A tyrosine stands on one of the target's helices, with isoleucines and acidic side chains for neighbours. The target is a RiboL-PSP-HEPN domain-containing protein from Chryseobacterium, possibly just one domain of it, and the design is an 88-residue helical minibinder. Every structure and outcome here is computed, and none is measured.

Target: MLPIDIFKIINSDEYNNLNNYLISIENFLNIELKKISDNQEKLTGVQENVENNNYSNEIELFNEWRYYYGTVFTSNFRITLLSLIISSLENILKDICYQYKIIKYSSFDINDLKGNSDIEKAKVYLTKVSNKNIGKIPKWSEINDYKFIRNKFIHQNGRVSSKSSDVAQLRTISAKYQGIKLFEKNDEIRIWISDKIFCKNALNDSYSFISNLIDALRDDQ

Starting binder: SRAYRRRLSEALRALADELERLPPPKSEEEVDERAERIVERFREELGDEGVRFFRRIARAVLSLALSKGSNDEEYFRGLREFAEQVAR

Backbone model:
């Protein structure tokens, strides 16, 4: 077992934790949404038979709860999970770079490098201290797409001006991936993570990228 | 520095030795306690960055042992291999 293989353990642990989080919260929200829908059906049935005016206020309250569990909480969870997935990826990359700094006796670290992100800095660092170009590792394009979307949520609240230079990339990503949609209104594009499959794919692609990177780096160790 | 590298190597070996000697942790609380006990032995010499790096390895390996209910020889041997490369 080579020193780089320790990161297989970290990658697997991070994957399992995030995957369990995805499954648990998505199931919880679906169960709660089903409870709300079932209770509303019971009230609608009673209202038709009894003509009770008090039920209109309760139906409106159930519609509000359906909105929160079906849209607001679900969307916020998926945004948070995407951010956690990309942060996990960035942290594993930083730790790999730190291992290389130690093993190769490097006089600089990833924080000394130019780049707009930890992922780009890790690419530059590993190119300099190993014989591998991580930009050629399978899933490199995908992890950068997921990072791009995460950054729009963190920095712009998921909203992009229709005049932004980022629009072309955003439209390309929305066409490439399942579970993400774009809504345009008032010269603004709003990003919506519409299905759990988007974060599931982001998690699987992040795991696969790190696994492929570790295999590629084993030849250099 | 050589002193730093020696202390990091010693921390990795201490984790490997503990994995070999003790049964797997029984809870996430025990994972944290065992990881931090080793971290505290080496904190001053490792500094903030070294502690962050080592803690991630220690927690991940101990959490895997908790999840599996066993300490696979592959894990503590891999830690010893890393400790040897660090010490070179």
């Amino acid at each position: 077992m080579l020193p780089i293989d320790i990161f297989k353990i970290i990658n697997s642990d991070e994957y399992n934790n995030l995957n369990n989080y995805l499954i648990s919260i998505e199931n919880f929200l679906n169960i709660e949404l089903k409870k709300i829908s079932d209770n509303q059906e019971k009230l609608t049935g009673v209202q038709e038979n009894v003509e009770n005016n008090n039920y209109s206020n309760e139906i409106e309250l159930f519609n509000e709860w359906r909105y929160y569990y079906g849209t607001v909480f679900t969307s916020n969870f998926r945004i948070t999970l995407l951010s956690l997935i990309i942060s996990s990826l960035e942290n594993i990359l930083k730790d790999i770079c730190y291992q290389y700094k130690i093993i190769k006796y490097s006089s600089f670290d990833i924080n000394d490098l130019k780049g707009n992100s930890d992922i780009e800095k890790a690419k530059v660092y590993l190119t300099k201290v190993s014989n591998k170009n991580i930009g050629k590792i399978p899933k490199w394009s995908e992890i950068n797409d997921y990072k791009f979307i995460r950054n729009k949520f963190i920095h712009q609240n998921g909203r992009v001006s229709s005049k932004s230079s980022d629009v072309a990339q955003l439209r390309t990503i929305s066409a490439k991936y399942q579970g993400i949609k774009l809504f345009e209104k008032n010269d603004e594009i709003r990003i919506w993570i519409s299905d759990k499959i988007f974060c599931k794919n982001a998690l699987n692609d992040s795991y696969s990228f790190i696994s492929n990177l570790i295999d590629a780096l084993r030849d250099d160790q | 520095s050589r002193a730093y590298r020696r202390r990091l190597s010693e921390a990795l070996r201490a984790l490997a030795d503990e994995l070999e000697r003790l049964p797997p942790p029984k809870s996430e609380e025990e994972v944290d306690e065992r990881a931090e006990r080793i971290v505290e032995r080496f904190r001053e010499e490792l500094g903030d960055e070294g502690v962050r790096f080592f803690r991630r390895i220690a927690r991940a390996v101990l959490s895997l042992a908790l999840s599996k209910g066993s300490n696979d020889e592959e894990y503590f041997r891999g830690l010893r291999e890393f400790a040897e490369q660090v010490a070179r």

That tyrosine is the target's Y98. Each mutant of the binder is made from the incumbent, the best design so far, and compared with it.

## Position 81

Does it matter if an acid on helix 4 gets shorter? E81D changes a glutamate that only grazes the target's M1. Predicted binding is essentially unchanged. The aspartate keeps both the charge and that faint contact, and the incumbent stays.

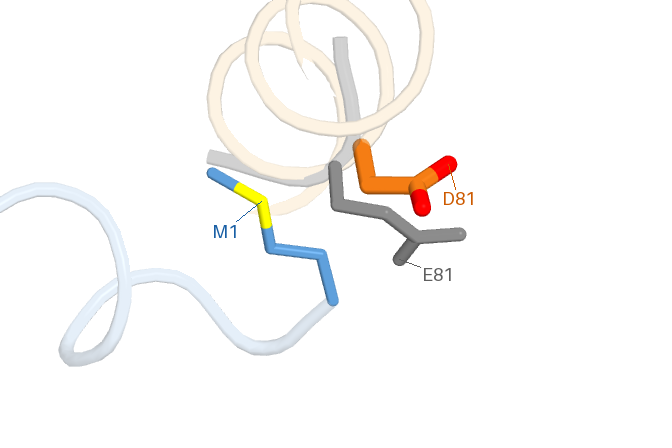
E81D beside the target's M1, with the old side chain gray, the new one orange and target residues blue. Here and below, any dashes link polar atoms that lie close in one sampled model; only those that persist from model to model count as bonds in the text.

## Positions 49 and 85

What happens when two side chains shrink together? In E49D/Q85G, the helix 3 glutamate lies against the target's Y98, near the like charge of D109, and the helix 4 glutamine rests on the target's P3. The pair is predicted to impair binding and is dropped. Aspartate still meets Y98, but glycine loses P3. That loss, or glycine's tendency to loosen a helix, may outweigh any relief from repulsion.

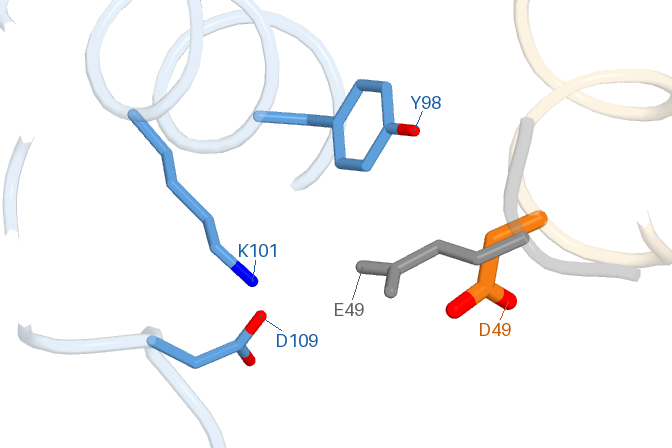
E49D with the target's Y98, K101 and D109.

## Position 86

Would a ring serve better against the target's I102? V86Y replaces the helix 4 valine that touches it. Computed binding goes down, so valine stays. Tyrosine still reaches I102, but the binder's F82 loses the target's Q99 and I103, which suggests that the extra bulk displaces a useful neighbour.

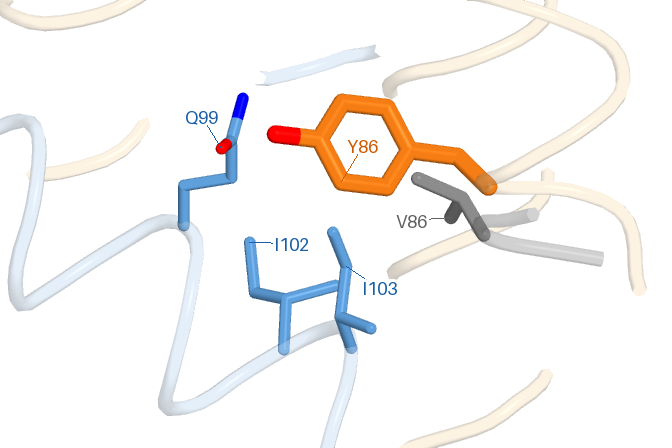
V86Y with the target's Q99, I102 and I103.

## Positions 45 and 49

And if the charge near the target's D109 is reversed? E45D/E49R shortens a helix 2 glutamate with no lasting target contact and replaces the one lying against Y98. This mutant is predicted to improve binding and becomes the incumbent. Arginine keeps Y98 and forms a salt bridge with D109, despite the target's positive K101 nearby. Turning repulsion into attraction is the likely reason, although a contribution from D45, still away from the target, cannot be excluded.

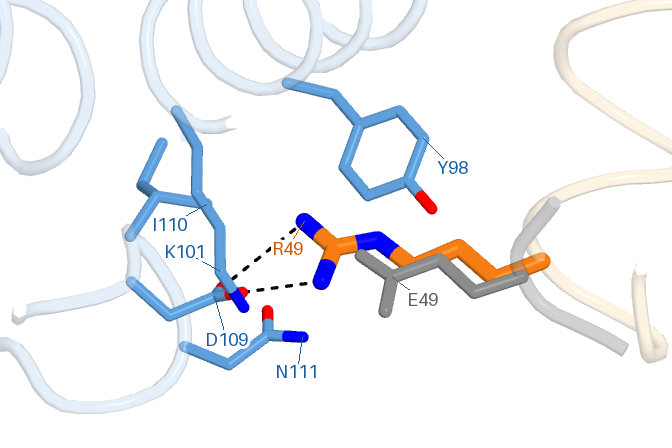
E49R with the target's Y98, K101, D109, I110 and N111.

## Positions 75 and 85

How does helix 4 fare with two aliphatic side chains? Y75V/Q85L replaces a tyrosine that brushes the target's M1 and I9, and the glutamine on P3. Predicted binding is improved, and both substitutions carry forward. Valine settles against I9, and leucine keeps P3. Both plausibly suit this nonpolar surface, though their shares cannot be separated.

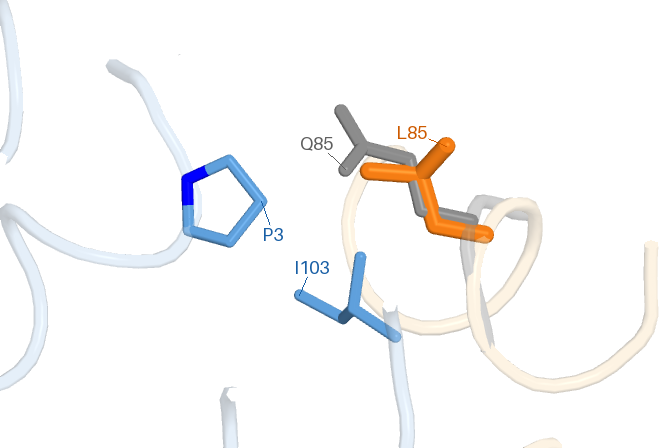
Q85L with the target's P3 and I103.

## Position 81 again

Can the acid be removed altogether? E81A takes away the glutamate that skims the target's M1. The substitution is predicted to be harmful and is not kept. Alanine has no stable target contact, and the binder's E74 also loses M1. Since aspartate is tolerated, the negative charge may matter, but such faint contacts explain little.

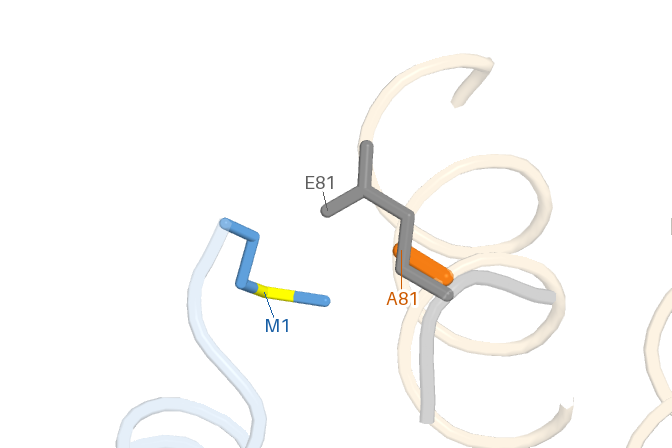
E81A beside the target's M1.

## Positions 53 and 88

Can a small polar residue stand in for a ring? F53T/R88S replaces the helix 3 phenylalanine nestled among the target's F7, D95, Y98 and Q99, along with a terminal arginine in slight contact with the target's Y105. Computed binding goes down sharply, and the incumbent stands. Threonine hydrogen-bonds to D95 and touches Y98 but loses F7 and Q99, while serine's backbone bonds to Y105. The missing ring is the likelier cause, since one hydrogen bond hardly replaces so much buried surface.

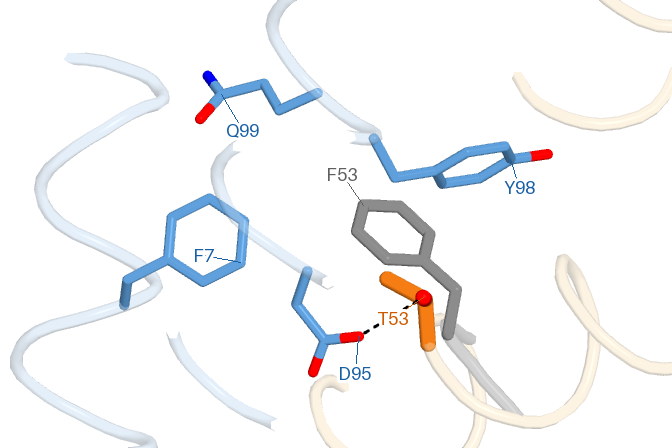
F53T with the target's F7, D95, Y98 and Q99.

## Positions 53 and 82

What about offering the target's D95 a positive charge? F53K/F82Y changes the same phenylalanine and adds a hydroxyl to another, which contacts the target's P3, I6, Q99 and I103. The pair is predicted to be strongly deleterious and is discarded. Lysine gains the salt bridge but gives up the ring's packing, and tyrosine retains only I6. The binder's Y4 and R5 also lose hydrogen bonds to the target. Both sites seem to prefer a nonpolar ring, though either substitution could dominate.

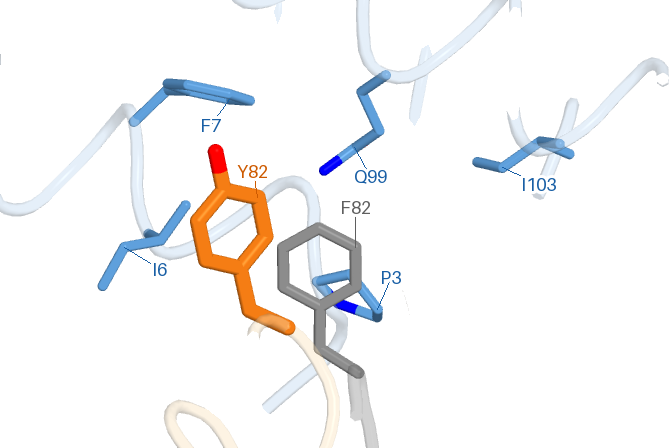
F82Y with the target's P3, I6, F7, Q99 and I103.

## Positions 60 and 75

Does more hydrophobic bulk help? A60M/V75F enlarges a helix 3 alanine lying against the target's I9 and I10, and the valine on I9. Predicted binding is greatly reduced, so neither is kept. Methionine reaches no new partner, phenylalanine loses I9, and the binder's S63 loses its hydrogen bond to the target's D13. Space here is probably tight, and like the original tyrosine, a ring at 75 makes little contact.

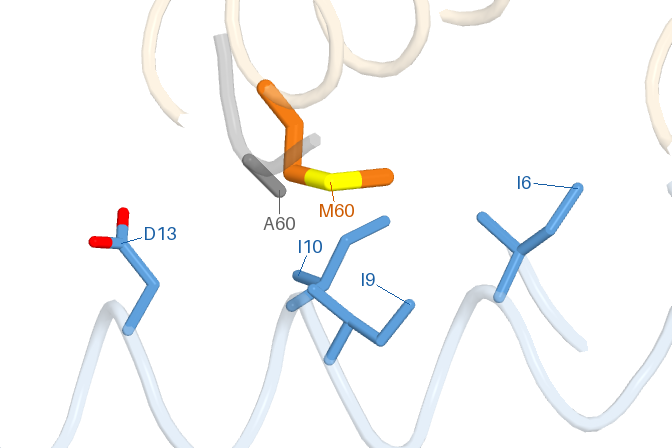
A60M with the target's I6, I9, I10 and D13.

## Position 78

How much can one methyl group do? G78A changes a helix 4 glycine that scarcely reaches the target's M1. It is predicted to be beneficial, giving a new incumbent. Alanine fits against M1 and I6, while the binder's V75 gains M1 and its L79 gains I6. The methyl probably fills a small gap, and may also steady the helix.

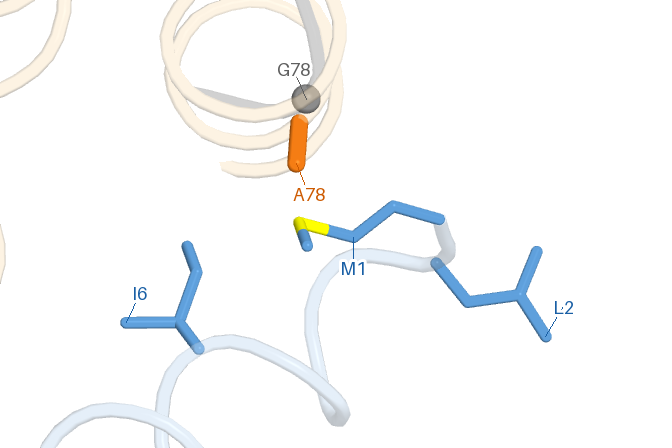
G78A with the target's M1, L2 and I6.

## Position 4

Does the target's Y98 need a tyrosine partner? Y4L replaces the helix 1 residue that leans on it and hydrogen-bonds to it. The substitution is predicted to be harmless, but with no gain the incumbent stays. Leucine only brushes Y98 and I102, so the original hydrogen bond appears dispensable.

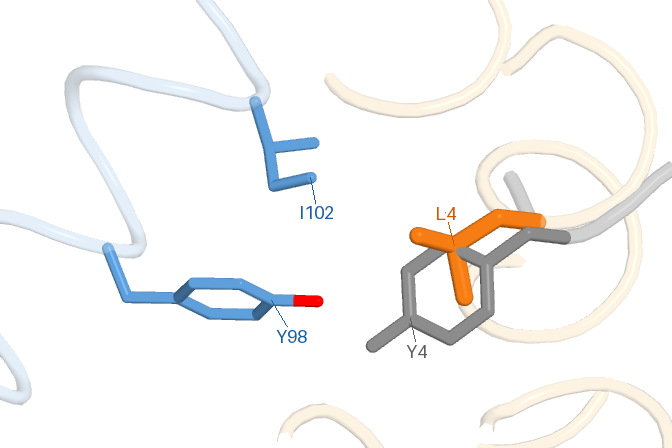
Y4L with the target's Y98 and I102.

## Position 8

What if helix 1 is trimmed a turn further along? L8V shortens a leucine in marginal contact with the target's I102. Predicted binding is about the same, and leucine is retained. Valine is just as marginal. Several contacts shift elsewhere, apparently with little net effect.

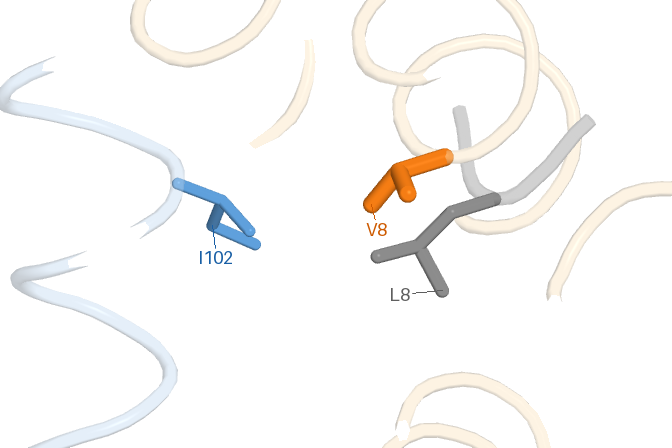
L8V beside the target's I102.

## Positions 56 and 85

Can polar and nonpolar trade places? R56L/L85N replaces a helix 3 arginine, which lies along the target's I10 and forms salt bridges with E14 and D95, and the leucine on the target's P3 and I103. The mutant is predicted to impair binding severely and is set aside. L56 still touches I10 and D95 but cannot pair with the acids, and N85 loses I103. Both losses probably contribute.

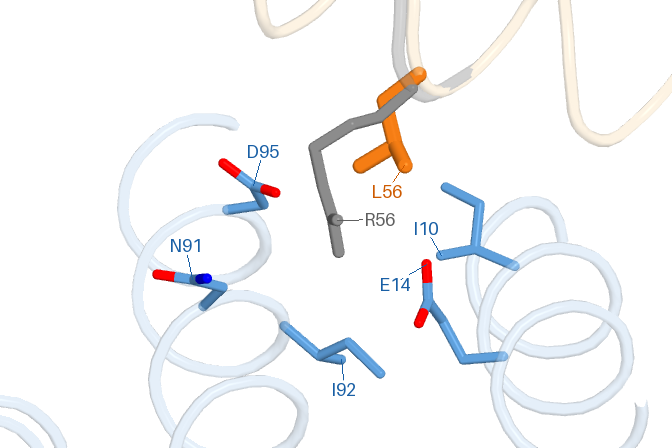
R56L with the target's I10, E14, N91, I92 and D95.

## Positions 56 and 88

Could tyrosine do that arginine's job? R56Y/R88I replaces the residue bridging the target's E14 and D95, plus the terminal one whose backbone bonds to Y105. Computed binding goes down steeply, leaving the incumbent in place. Isoleucine preserves the backbone bond, whereas tyrosine touches I10 and D95 without salt bridges. As with leucine, the missing charge at 56 is the leading suspect, although neither mutant isolates it.

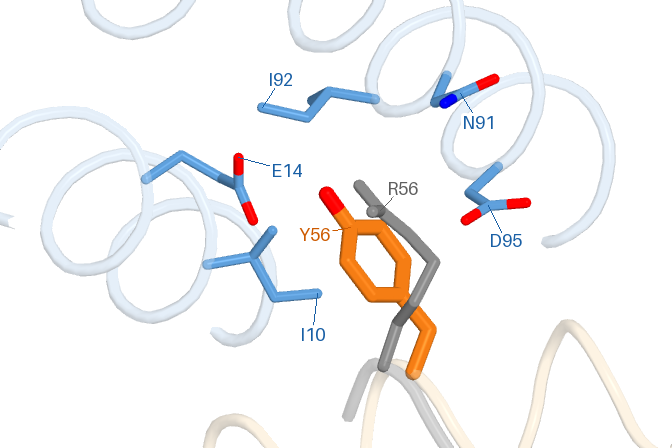
R56Y with the target's I10, E14, N91, I92 and D95.

## Positions 52 and 60

How does helix 3 take a new acid and a new amide? R52E/A60N changes an arginine that currently has no persistent target contact, and the alanine against the target's I9 and I10. Predicted binding is much reduced, and the mutant is rejected. Asparagine hydrogen-bonds to the target's E14 but loses I9. Like methionine, it may be too large here. E52 makes no contact, though it could add repulsion near this acidic surface.

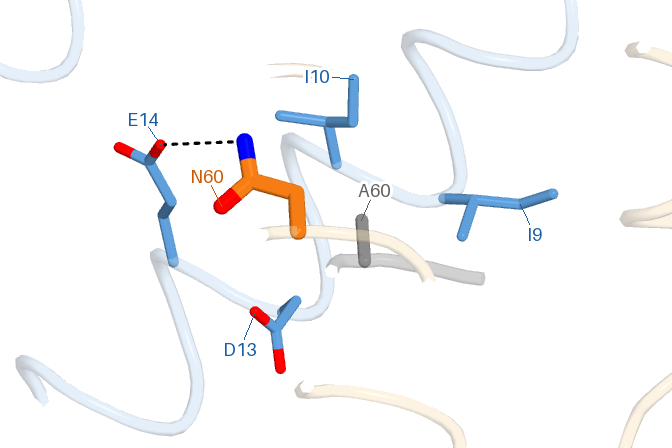
A60N with the target's I9, I10, D13 and E14.

## What the target asks of a binder

The best design carries E45D/E49R/Y75V/G78A/Q85L. Its modelled interface is confident, and its predicted binding is greatly improved over the start.

Final binder: SRAYRRRLSEALRALADELERLPPPKSEEEVDERAERIVERFREDLGDRGVRFFRRIARAVLSLALSKGSNDEEVFRALREFAELVAR

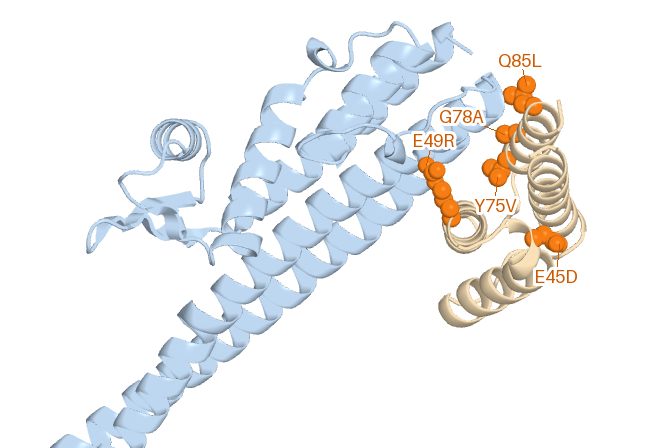
The final complex, with the target pale blue, the binder pale orange and side chains that differ from the start as orange spheres.

The predictions favor a closely fitted nonpolar centre on binder helices 3 and 4. Phenylalanine at 53 meets the target's F7 and Y98, and phenylalanine at 82 meets its P3, I6 and I103. Around them, small side chains suit the target's first helix and N-terminus: alanine at 60 and 78, and valine at 75. Leucine at 85 and valine at 86 complete the packing.

The predictions also favor arginines facing the target's acids, at 49 for D109 and at 56 for E14 and D95. An acid at binder position 81 is worth keeping, while 4 and 8 tolerate the aliphatic replacements tried.

They argue against extra bulk at 60, 75 and 86, polar replacements for the phenylalanines, and loss of the charge at 56, though much of this evidence comes from paired substitutions. In these models, a new hydrogen bond or salt bridge is no bargain when it costs nonpolar packing.